Nanobody mutations at a helix and loop site on a DUF3253 domain-containing protein

An arginine on a loop marks this site on the target, a DUF3253 domain-containing protein. Nearby, a helix presents alanine, leucine and valine side chains bordered by charged residues. All structures and binding outcomes described here come from computation, not measurement.

Target sequence: MSCVSDEQVRACILVMCAERGTEKSVCPSECARRLAEGHHDAWRGLMAVVREQGAQLAHDGRIHVLQKNQRVDPRTARGPIRYRIARAEQQQQQQQHQHQQQQ

Starting nanobody: QVQLVETGGGLVQPGGSLRLSCTASGFTLSNKDMTWYRQAPGKQRELVAVILSSGDATNYTDSVRGRFTISRDNTKNMVYLQMNSLKPEDTAVYYCNVFLDDSWGQGTQVTVSS

A model of the two together, with the target as the first chain:
């Protein structure tokens, strides 16, 4: 039960980001620890897959990767990063979409 | 026309169970990540659960983890939420939705009261 799939990692990142909302963020280690719950020493081994799936979710526009509360490219960022749901960007996209569809 | 219809809500005692259903029409659920949200009176809508289209991977907010189970039946174009060990704080209108979409149904009322 300690094996996690890429999809399980993605689901965990999405839920945690959505729980935090559009104004707060989640660090990758928080996601790794939730995935490793019940196996306290295993979370460090999950950091690579969490960062890989977080980068993919950011590429897909589902979350933002942040450093110092600024959106960054996960492929070039160095040092601590955080994840935040893309709701603010989606709300902006939806507002633009609604204007185009309704007007 | 695209619609999401939630059913299965009702009045239940604490500790009881309910199974909610969500039927989609006008689109196919099988390639969509689906969610359940809930909204209690005077509160903002909050995430409850997600099920991904790939691998049917699921995850839950902490307050329902271990008590609620999201599932889907792609052949019936339906999503479900099995709710066990219900508590008064689970009282809310429950909505299903496609993740990242603003198409909301009427919801289904769940009331947990002794």
């Amino acid at each position: 039960m300690s094996c996690v799939s890429d999809e399980q990692v993605r689901a965990c990142i999405l839920v945690m980001c959505a729980e935090r909302g559009t104004e707060k963020s989640v660090c990758p280690s928080e996601c790794a620890r939730r995935l490793a719950e019940g196996h306290h020493d295993a979370w460090r081994g999950l950091m690579a897959v969490v960062r890989e799936q977080g980068a993919q979710l950011a590429h897909d526009g589902r979350i933002h990767v942040l450093q110092k509360n600024q959106r960054v490219d996960p492929r070039t960022a160095r040092g601590p990063i955080r994840y935040r749901i893309a709701r603010a960007e989606q709300q902006q996209q939806q507002q633009q979409h609604q204007h185009q569809q309704q007007q | 026309q695209v619609q999401l219809v939630e059913t299965g809500g009702g009045l239940v005692q604490p500790g009881g169970s309910l199974r909610l259903s969500c039927t989609a029409s006008g689109f196919t659920l099988s390639n969509k990540d689906m969610t359940w949200y809930r909204q209690a009176p005077g509160k903002q809508r909050e995430l409850v659960a997600v099920i991904l289209s790939s691998g049917d991977a699921t995850n839950y907010t902490d307050s329902v983890r271990g008590r609620f189970t999201i599932s889907r039946d792609n052949t019936k174009n339906m999503v479900y939420l099995q709710m066990n060990s219900l508590k008064p704080e689970d009282t809310a209108v429950y909505y299903c939705n496609v993740f990242l979409d603003d198409s909301w149904g009427q919801g289904t009322q769940v009331t947990v009261s002794s």

Numbering is sequential along each chain and follows no antibody scheme. Target residues are always identified as such, and all others belong to the binder.

The loop arginine, target Arg62, forms a salt bridge with Asp33 in CDR1. CDR2 lies along the helix, with Val50 against target Val15, Leu52 against target Glu7, Arg10 and Ala11, Ala57 against target Glu7 and Gln8, and Asn59 against target Ala11, Cys12 and Val15. In CDR3, Phe99 meets target Leu14 and Ile85, and Leu100 meets target Arg62. The framework contacts target Val15, Glu19 and Arg34. Each candidate is made from, and compared with, the best design so far.

The first candidate, Leu52Phe with Phe99Tyr, is predicted to be strongly deleterious. It puts a ring where leucine rests on the target helix and adds a hydroxyl near the nonpolar target Leu14 and Ile85. No reliable binding arrangement emerges, so the new contacts are unknown and either mutation could be responsible.

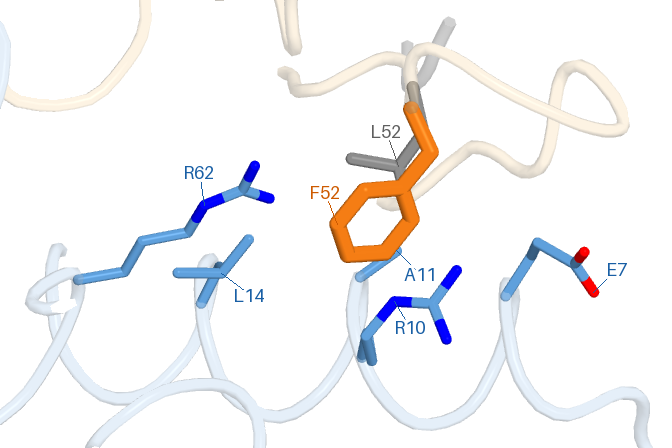
Leu52Phe near target Glu7, Arg10 and Ala11, with the old side chain in gray, the new one in orange and target residues in blue. In every panel, a dashed line is a polar contact in that particular model; only those that persist from model to model count as bonds in the text.

Val50Ile with Leu100Ala is predicted to boost binding. Isoleucine keeps the contact with target Val15 and also reaches target Leu14. Alanine gives up the contact with target Arg62 and only brushes target Ala88, Gln91 and Gln92. The gain could reflect fuller coverage of the helix or less bulk in CDR3. Both mutations are carried forward.

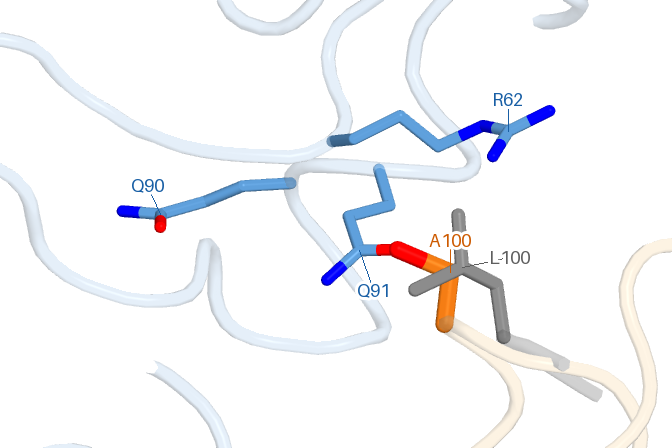
Leu100Ala with target Arg62, Gln90 and Gln91.

With Ala57Ile and Phe99Arg, predicted binding is greatly reduced. The small alanine beside target Glu7 and Gln8 becomes branched, and a charge replaces the ring lying against target Leu14, Arg62 and Ile85. The complex cannot be modelled with confidence, so crowding and repulsion from target Arg62 are only possible explanations.

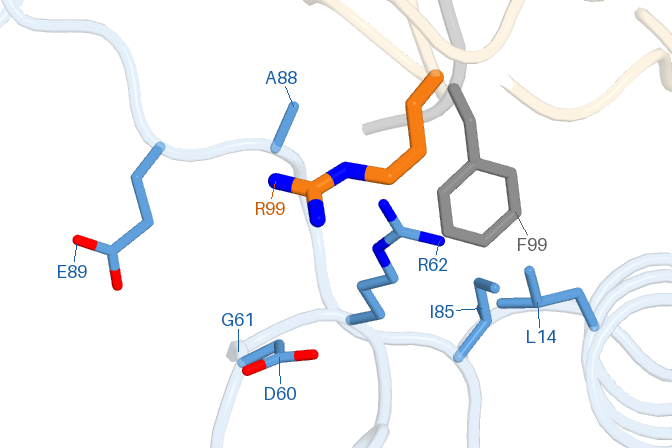
Phe99Arg with target Leu14, Arg62 and Ile85.

Ala57Tyr alone is predicted to be very harmful. The alanine's fit against target Glu7 and Gln8 gives way to a complex with no dependable placement. Position 57 accounts for the loss here, possibly because tyrosine is hard to accommodate at this end of the helix.

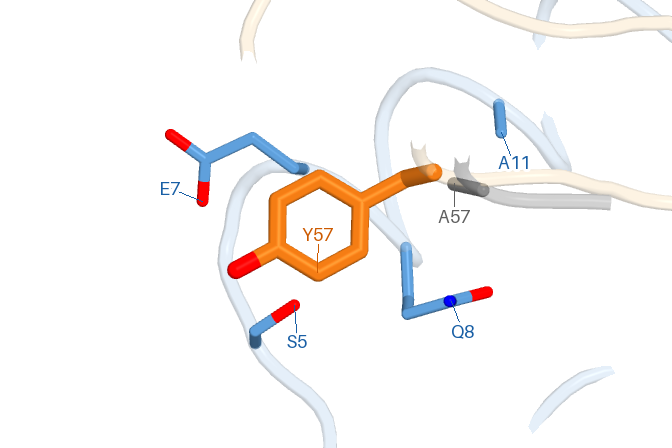
Ala57Tyr beside target Ser5, Glu7, Gln8 and Ala11.

Leu52Tyr with Phe99Tyr is expected to reduce affinity sharply. Leucine at the helix and phenylalanine by target Leu14 and Ile85 both become larger and more polar, and the binder's position becomes uncertain. Because the first candidate also contains Phe99Tyr, the effects of the two positions remain entangled.

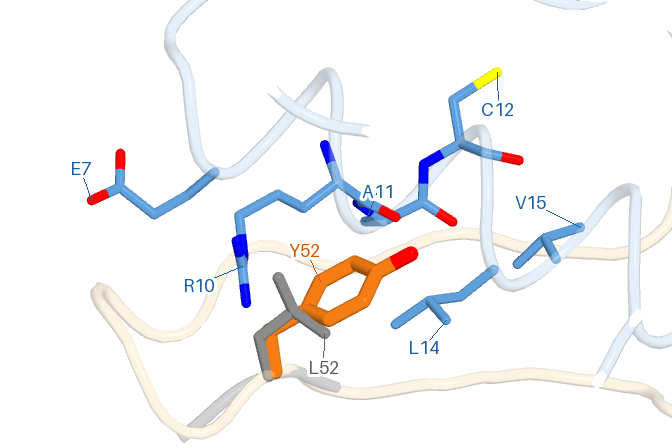
Leu52Tyr laid onto the earlier pose, near target Glu7, Arg10, Ala11 and Leu14.

Ile50Val with Leu52Phe is predicted to diminish binding greatly. Both positions face the target helix, but no trustworthy model shows their new contacts. Valine is tolerated at position 50 in the starting design, so suspicion falls on the ring at 52, which may not fit where leucine meets target Arg10 and Ala11.

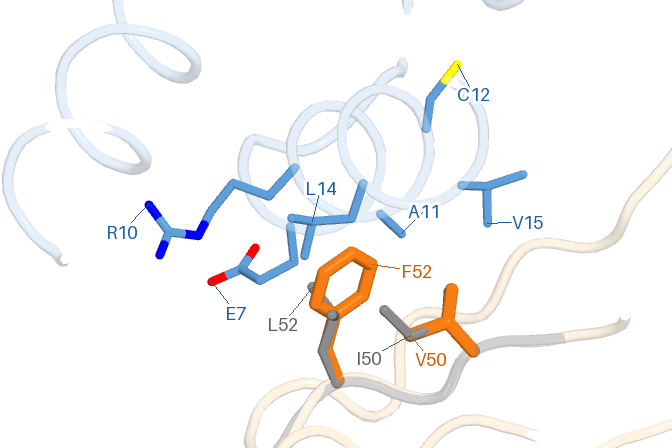
Leu52Phe and Ile50Val overlaid on the earlier pose, with target Arg10, Ala11, Leu14 and Val15.

Asp33Asn with Asn59Gln is predicted to be highly deleterious. The first removes the charge that pairs with target Arg62, and the second lengthens a side chain resting on target Ala11, Cys12 and Val15. Loss of the salt bridge is a plausible cause, but the binder cannot be placed reliably and neither mutation is tested alone.

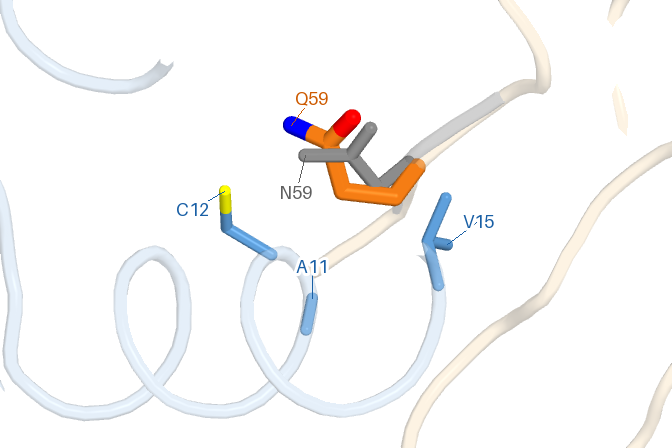
Asn59Gln laid onto the earlier pose, beside target Ala11, Cys12 and Val15.

Ile50Val with Thr58Ser is predicted to be beneficial. Valine retains target Val15 but no longer reaches target Leu14, while CDR2 position 58 only grazes target Ala11 before and after. These contacts do not explain the gain. The best design so far now differs from the start by Thr58Ser and Leu100Ala.

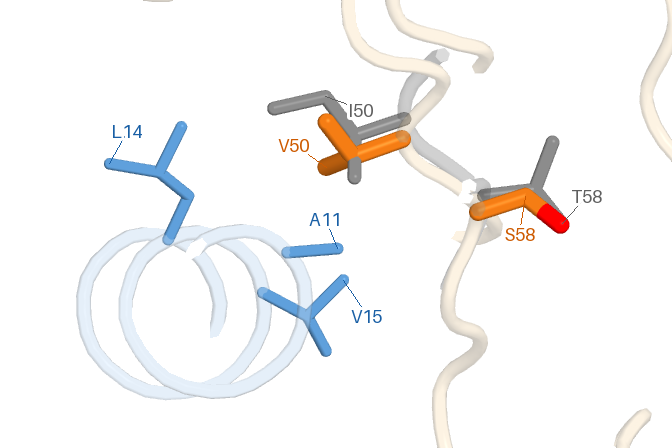
Ile50Val and Thr58Ser with target Ala11, Leu14 and Val15.

Asp102Ser, in CDR3, is expected to reduce affinity greatly. Neither side chain has a persistent contact with the target, but the hydrogen bond from framework Thr61 to target Glu19 disappears. The effect seems indirect, perhaps acting through loop shape or overall charge.

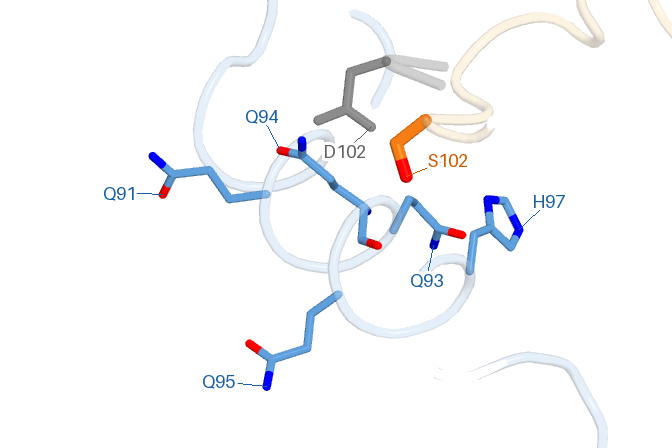
Asp102Ser with target Gln91, Gln93, Gln94, Gln95 and His97.

The reversion Ser58Thr is predicted to be harmful. Contact with target Ala11 stays marginal, and Leu52 even gains contact with target Arg10. This single change shows that serine is preferred to threonine in this background, although the contacts do not reveal why. Ser58 stays.

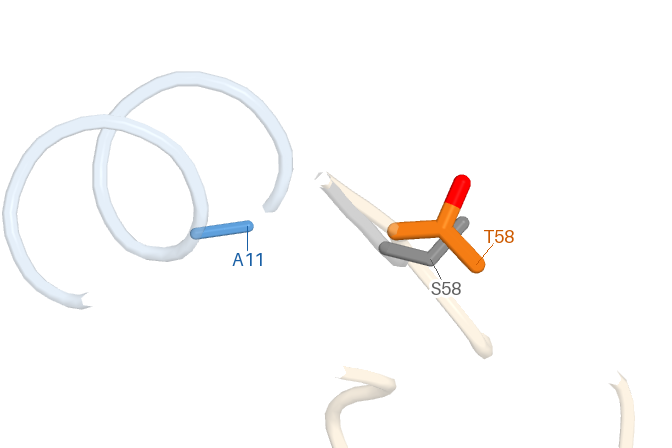
Ser58Thr beside target Ala11.

For Ser58Val with Asp101Ala, predicted binding is much reduced. Valine skims target Ala11 as serine does, and CDR3 position 101 holds no lasting contact in either form, so the interface offers no explanation. Valine is branched like threonine and may share its disadvantage, but the lost charge could also matter.

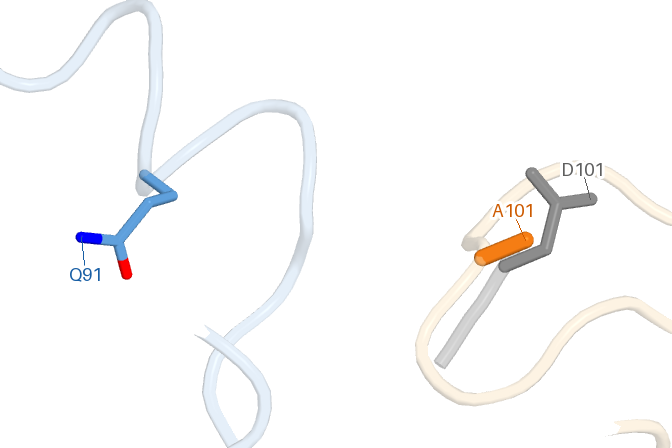
Asp101Ala with target Gln91.

Ser54Arg with Ala57Phe, both in CDR2, is predicted to diminish binding. Serine lies at the fringe of target Glu7 and Arg10, whereas arginine brings a positive charge close to that target arginine. Phenylalanine adds target Gln8 to the alanine's contact with target Glu7. Charge repulsion, ring bulk or both may outweigh the added contact.

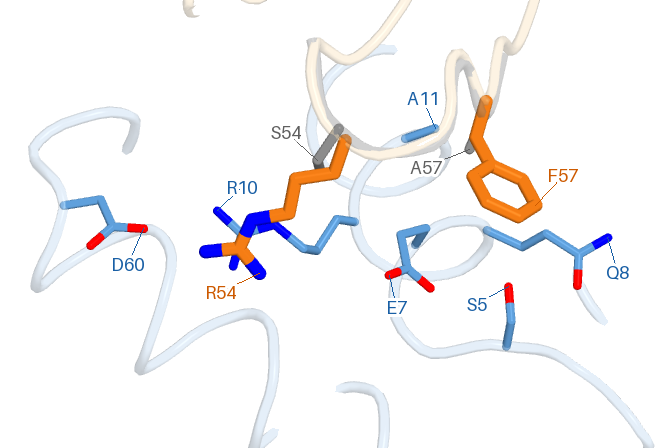
Ala57Phe and Ser54Arg near target Glu7, Gln8 and Arg10.

Phe99Ile is expected to enhance affinity. Isoleucine keeps target Leu14 and Ile85 and adds target Ala18. Elsewhere, Leu52 trades target Glu7 for target Arg10 and Leu14, and Ala100 gains target Arg87. The branched aliphatic side chain appears to fit this nonpolar patch better than the flat ring, letting other residues settle as well. The mutation joins the best design so far.

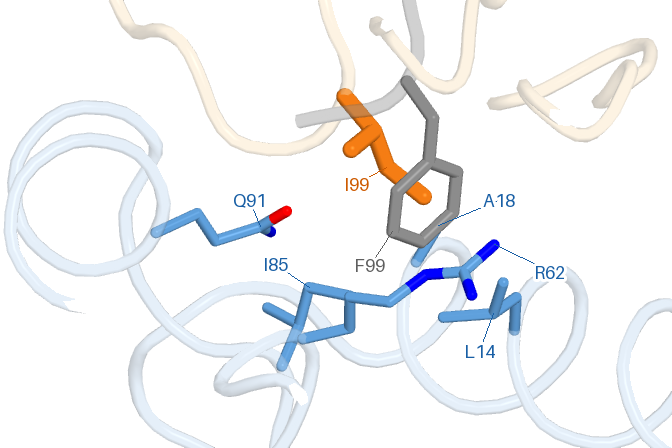
Phe99Ile with target Leu14, Ala18, Arg62 and Ile85.

Ser53Asn, in CDR2, is predicted to be neutral. A glancing contact with target Arg62 becomes a hydrogen bond, whose value may be offset by the cost of taking polar groups out of water. The mutation is not kept.

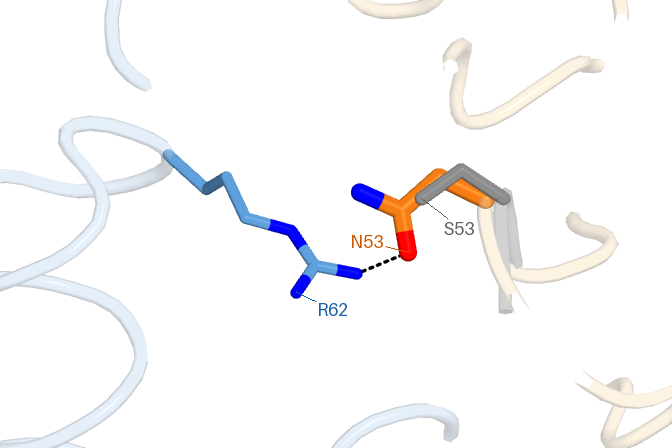
Ser53Asn beside target Arg62.

Ile99Pro with Ala100Glu is predicted to be severely deleterious. Proline loses target Leu14, Ala18 and Ile85 and only grazes target Arg62. Ala100 lies against target Ile85 and Arg87 and shares a backbone hydrogen bond with target Ala88, whereas glutamate finds no stable partner. The binder shifts, with Leu52 returning to target Glu7 and the framework contacts around target Glu19 rearranging. Either mutation could unseat CDR3.

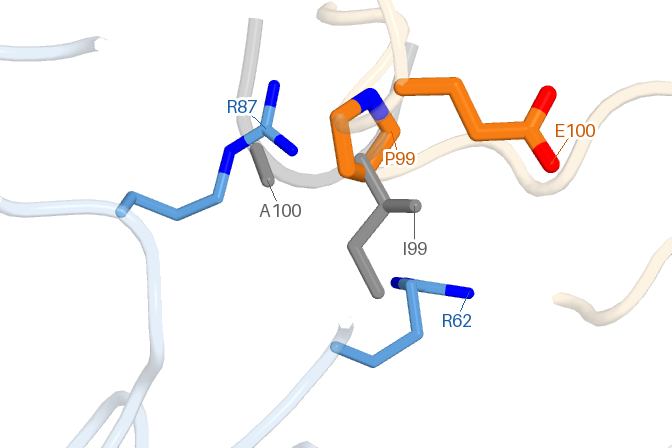
Ile99Pro and Ala100Glu with target Arg62 and Arg87, the old binder laid onto the new pose.

Ala100Lys is predicted to diminish binding substantially. Lysine lies along target Arg62 and hydrogen bonds to the backbone of target Gly61, replacing the alanine's contacts with target Ile85, Arg87 and Ala88. Asp101 also loses target Ala88, and Thr61 loses its bond to target Glu19. The new interactions apparently cannot make up for the close backbone approach that alanine allows.

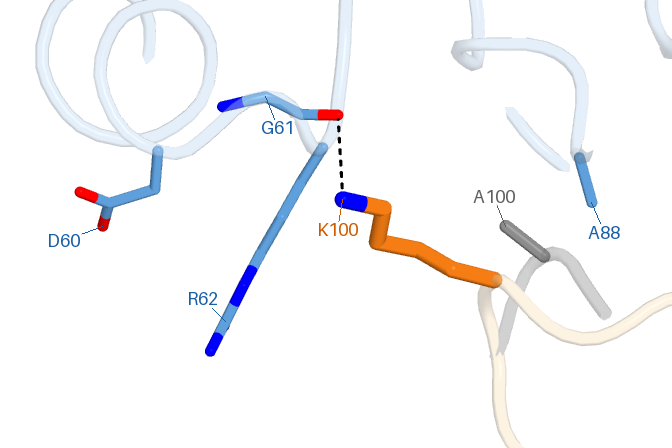
Ala100Lys with target Gly61, Arg62 and Ala88, the old binder laid onto the new pose.

Asp33Ser with Ala100Leu is predicted to be very harmful. Serine cannot form the salt bridge with target Arg62, and leucine restores bulk where alanine approaches target Ala88. No credible arrangement is found. The starting design does dock with Leu100, which points toward the loss of Asp33 without isolating it.

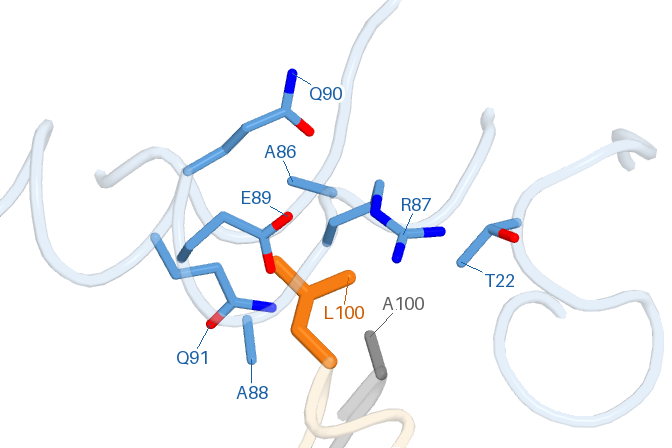
Ala100Leu overlaid on the earlier pose, near target Ala86, Arg87 and Ala88.

With Leu52Met and Asn59Tyr, predicted binding is sharply reduced. Methionine keeps target Ala11 and Leu14 but loses target Arg10. Tyrosine preserves the asparagine's contacts and adds a hydrogen bond to target Arg34, while Ser53 gains one to target Arg62. However, Leu47 loses target Ala18 and Thr61 loses its bond to target Glu19, suggesting that the pair disturbs the seating of the framework.

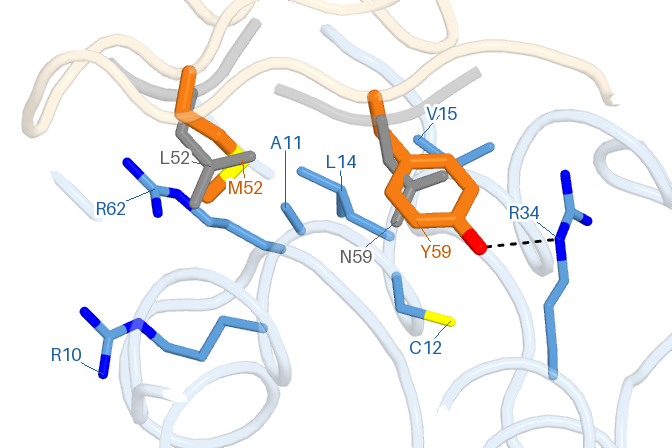
Asn59Tyr and Leu52Met with target Arg10, Ala11, Leu14, Val15 and Arg34.

Asp33Glu with Ile99Val is expected to reduce affinity. Glutamate maintains the salt bridge with target Arg62 and also reaches target Leu14. The shorter valine loses target Leu14 and Ala18 and makes only faint contact with target Ile85, Ala88 and Gln91, while Leu52 exchanges target Leu14 for target Glu7. An underfilled nonpolar patch is a likely cause, though glutamate may contribute.

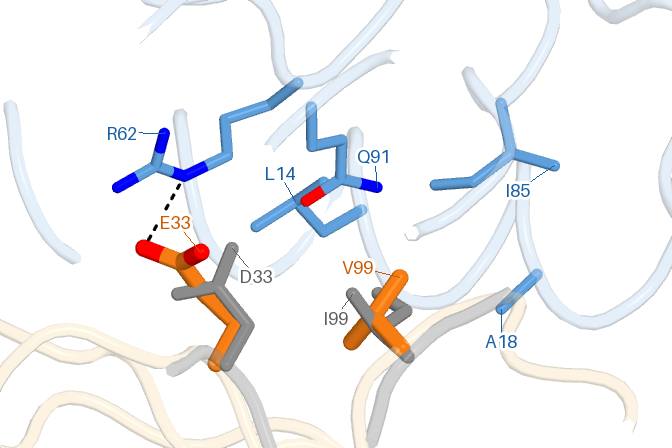
Ile99Val and Asp33Glu with target Leu14, Ala18, Arg62 and Ile85.

The best design overall carries Thr58Ser, Phe99Ile and Leu100Ala. Its predicted binding is greatly improved over the start, and its interface is modelled with confidence.

Final nanobody: QVQLVETGGGLVQPGGSLRLSCTASGFTLSNKDMTWYRQAPGKQRELVAVILSSGDASNYTDSVRGRFTISRDNTKNMVYLQMNSLKPEDTAVYYCNVIADDSWGQGTQVTVSS

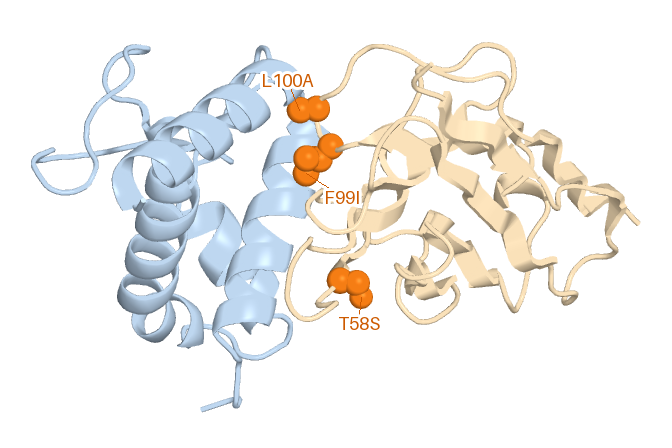
The final complex, with the target in pale blue, the binder in pale orange and the side chains that differ from the start as orange spheres.

Against this target, the predictions favor aliphatic side chains of moderate size on the nonpolar surface. Ile99 covers target Leu14, Ala18 and Ile85, Leu52 covers target Arg10, Ala11 and Leu14, and Leu47 and Val50 meet target Val15, alongside the compact polar Asn59. Small residues are favored around this core: alanine at 100, where the backbone bonds to target Ala88, alanine at 57 and serine at 58. The favored polar contacts are Asp33 with target Arg62, Thr61 with target Glu19, and binder Asp62 and the Tyr60 backbone with target Arg34. Asp102 is worth keeping despite its lack of a steady contact.

The predictions disfavor tyrosine at 57, threonine at 58 and lysine at 100. On the weaker evidence of paired mutations, they also disfavor aromatic rings at 52, larger residues at 59, a positive charge near target Arg10, loss of the acid at 33 or 101, and polar or shorter replacements for Ile99. Added hydrogen bonds bring no predicted gain in the candidates that introduce them, so preserving the fit of CDR3 and the framework takes priority.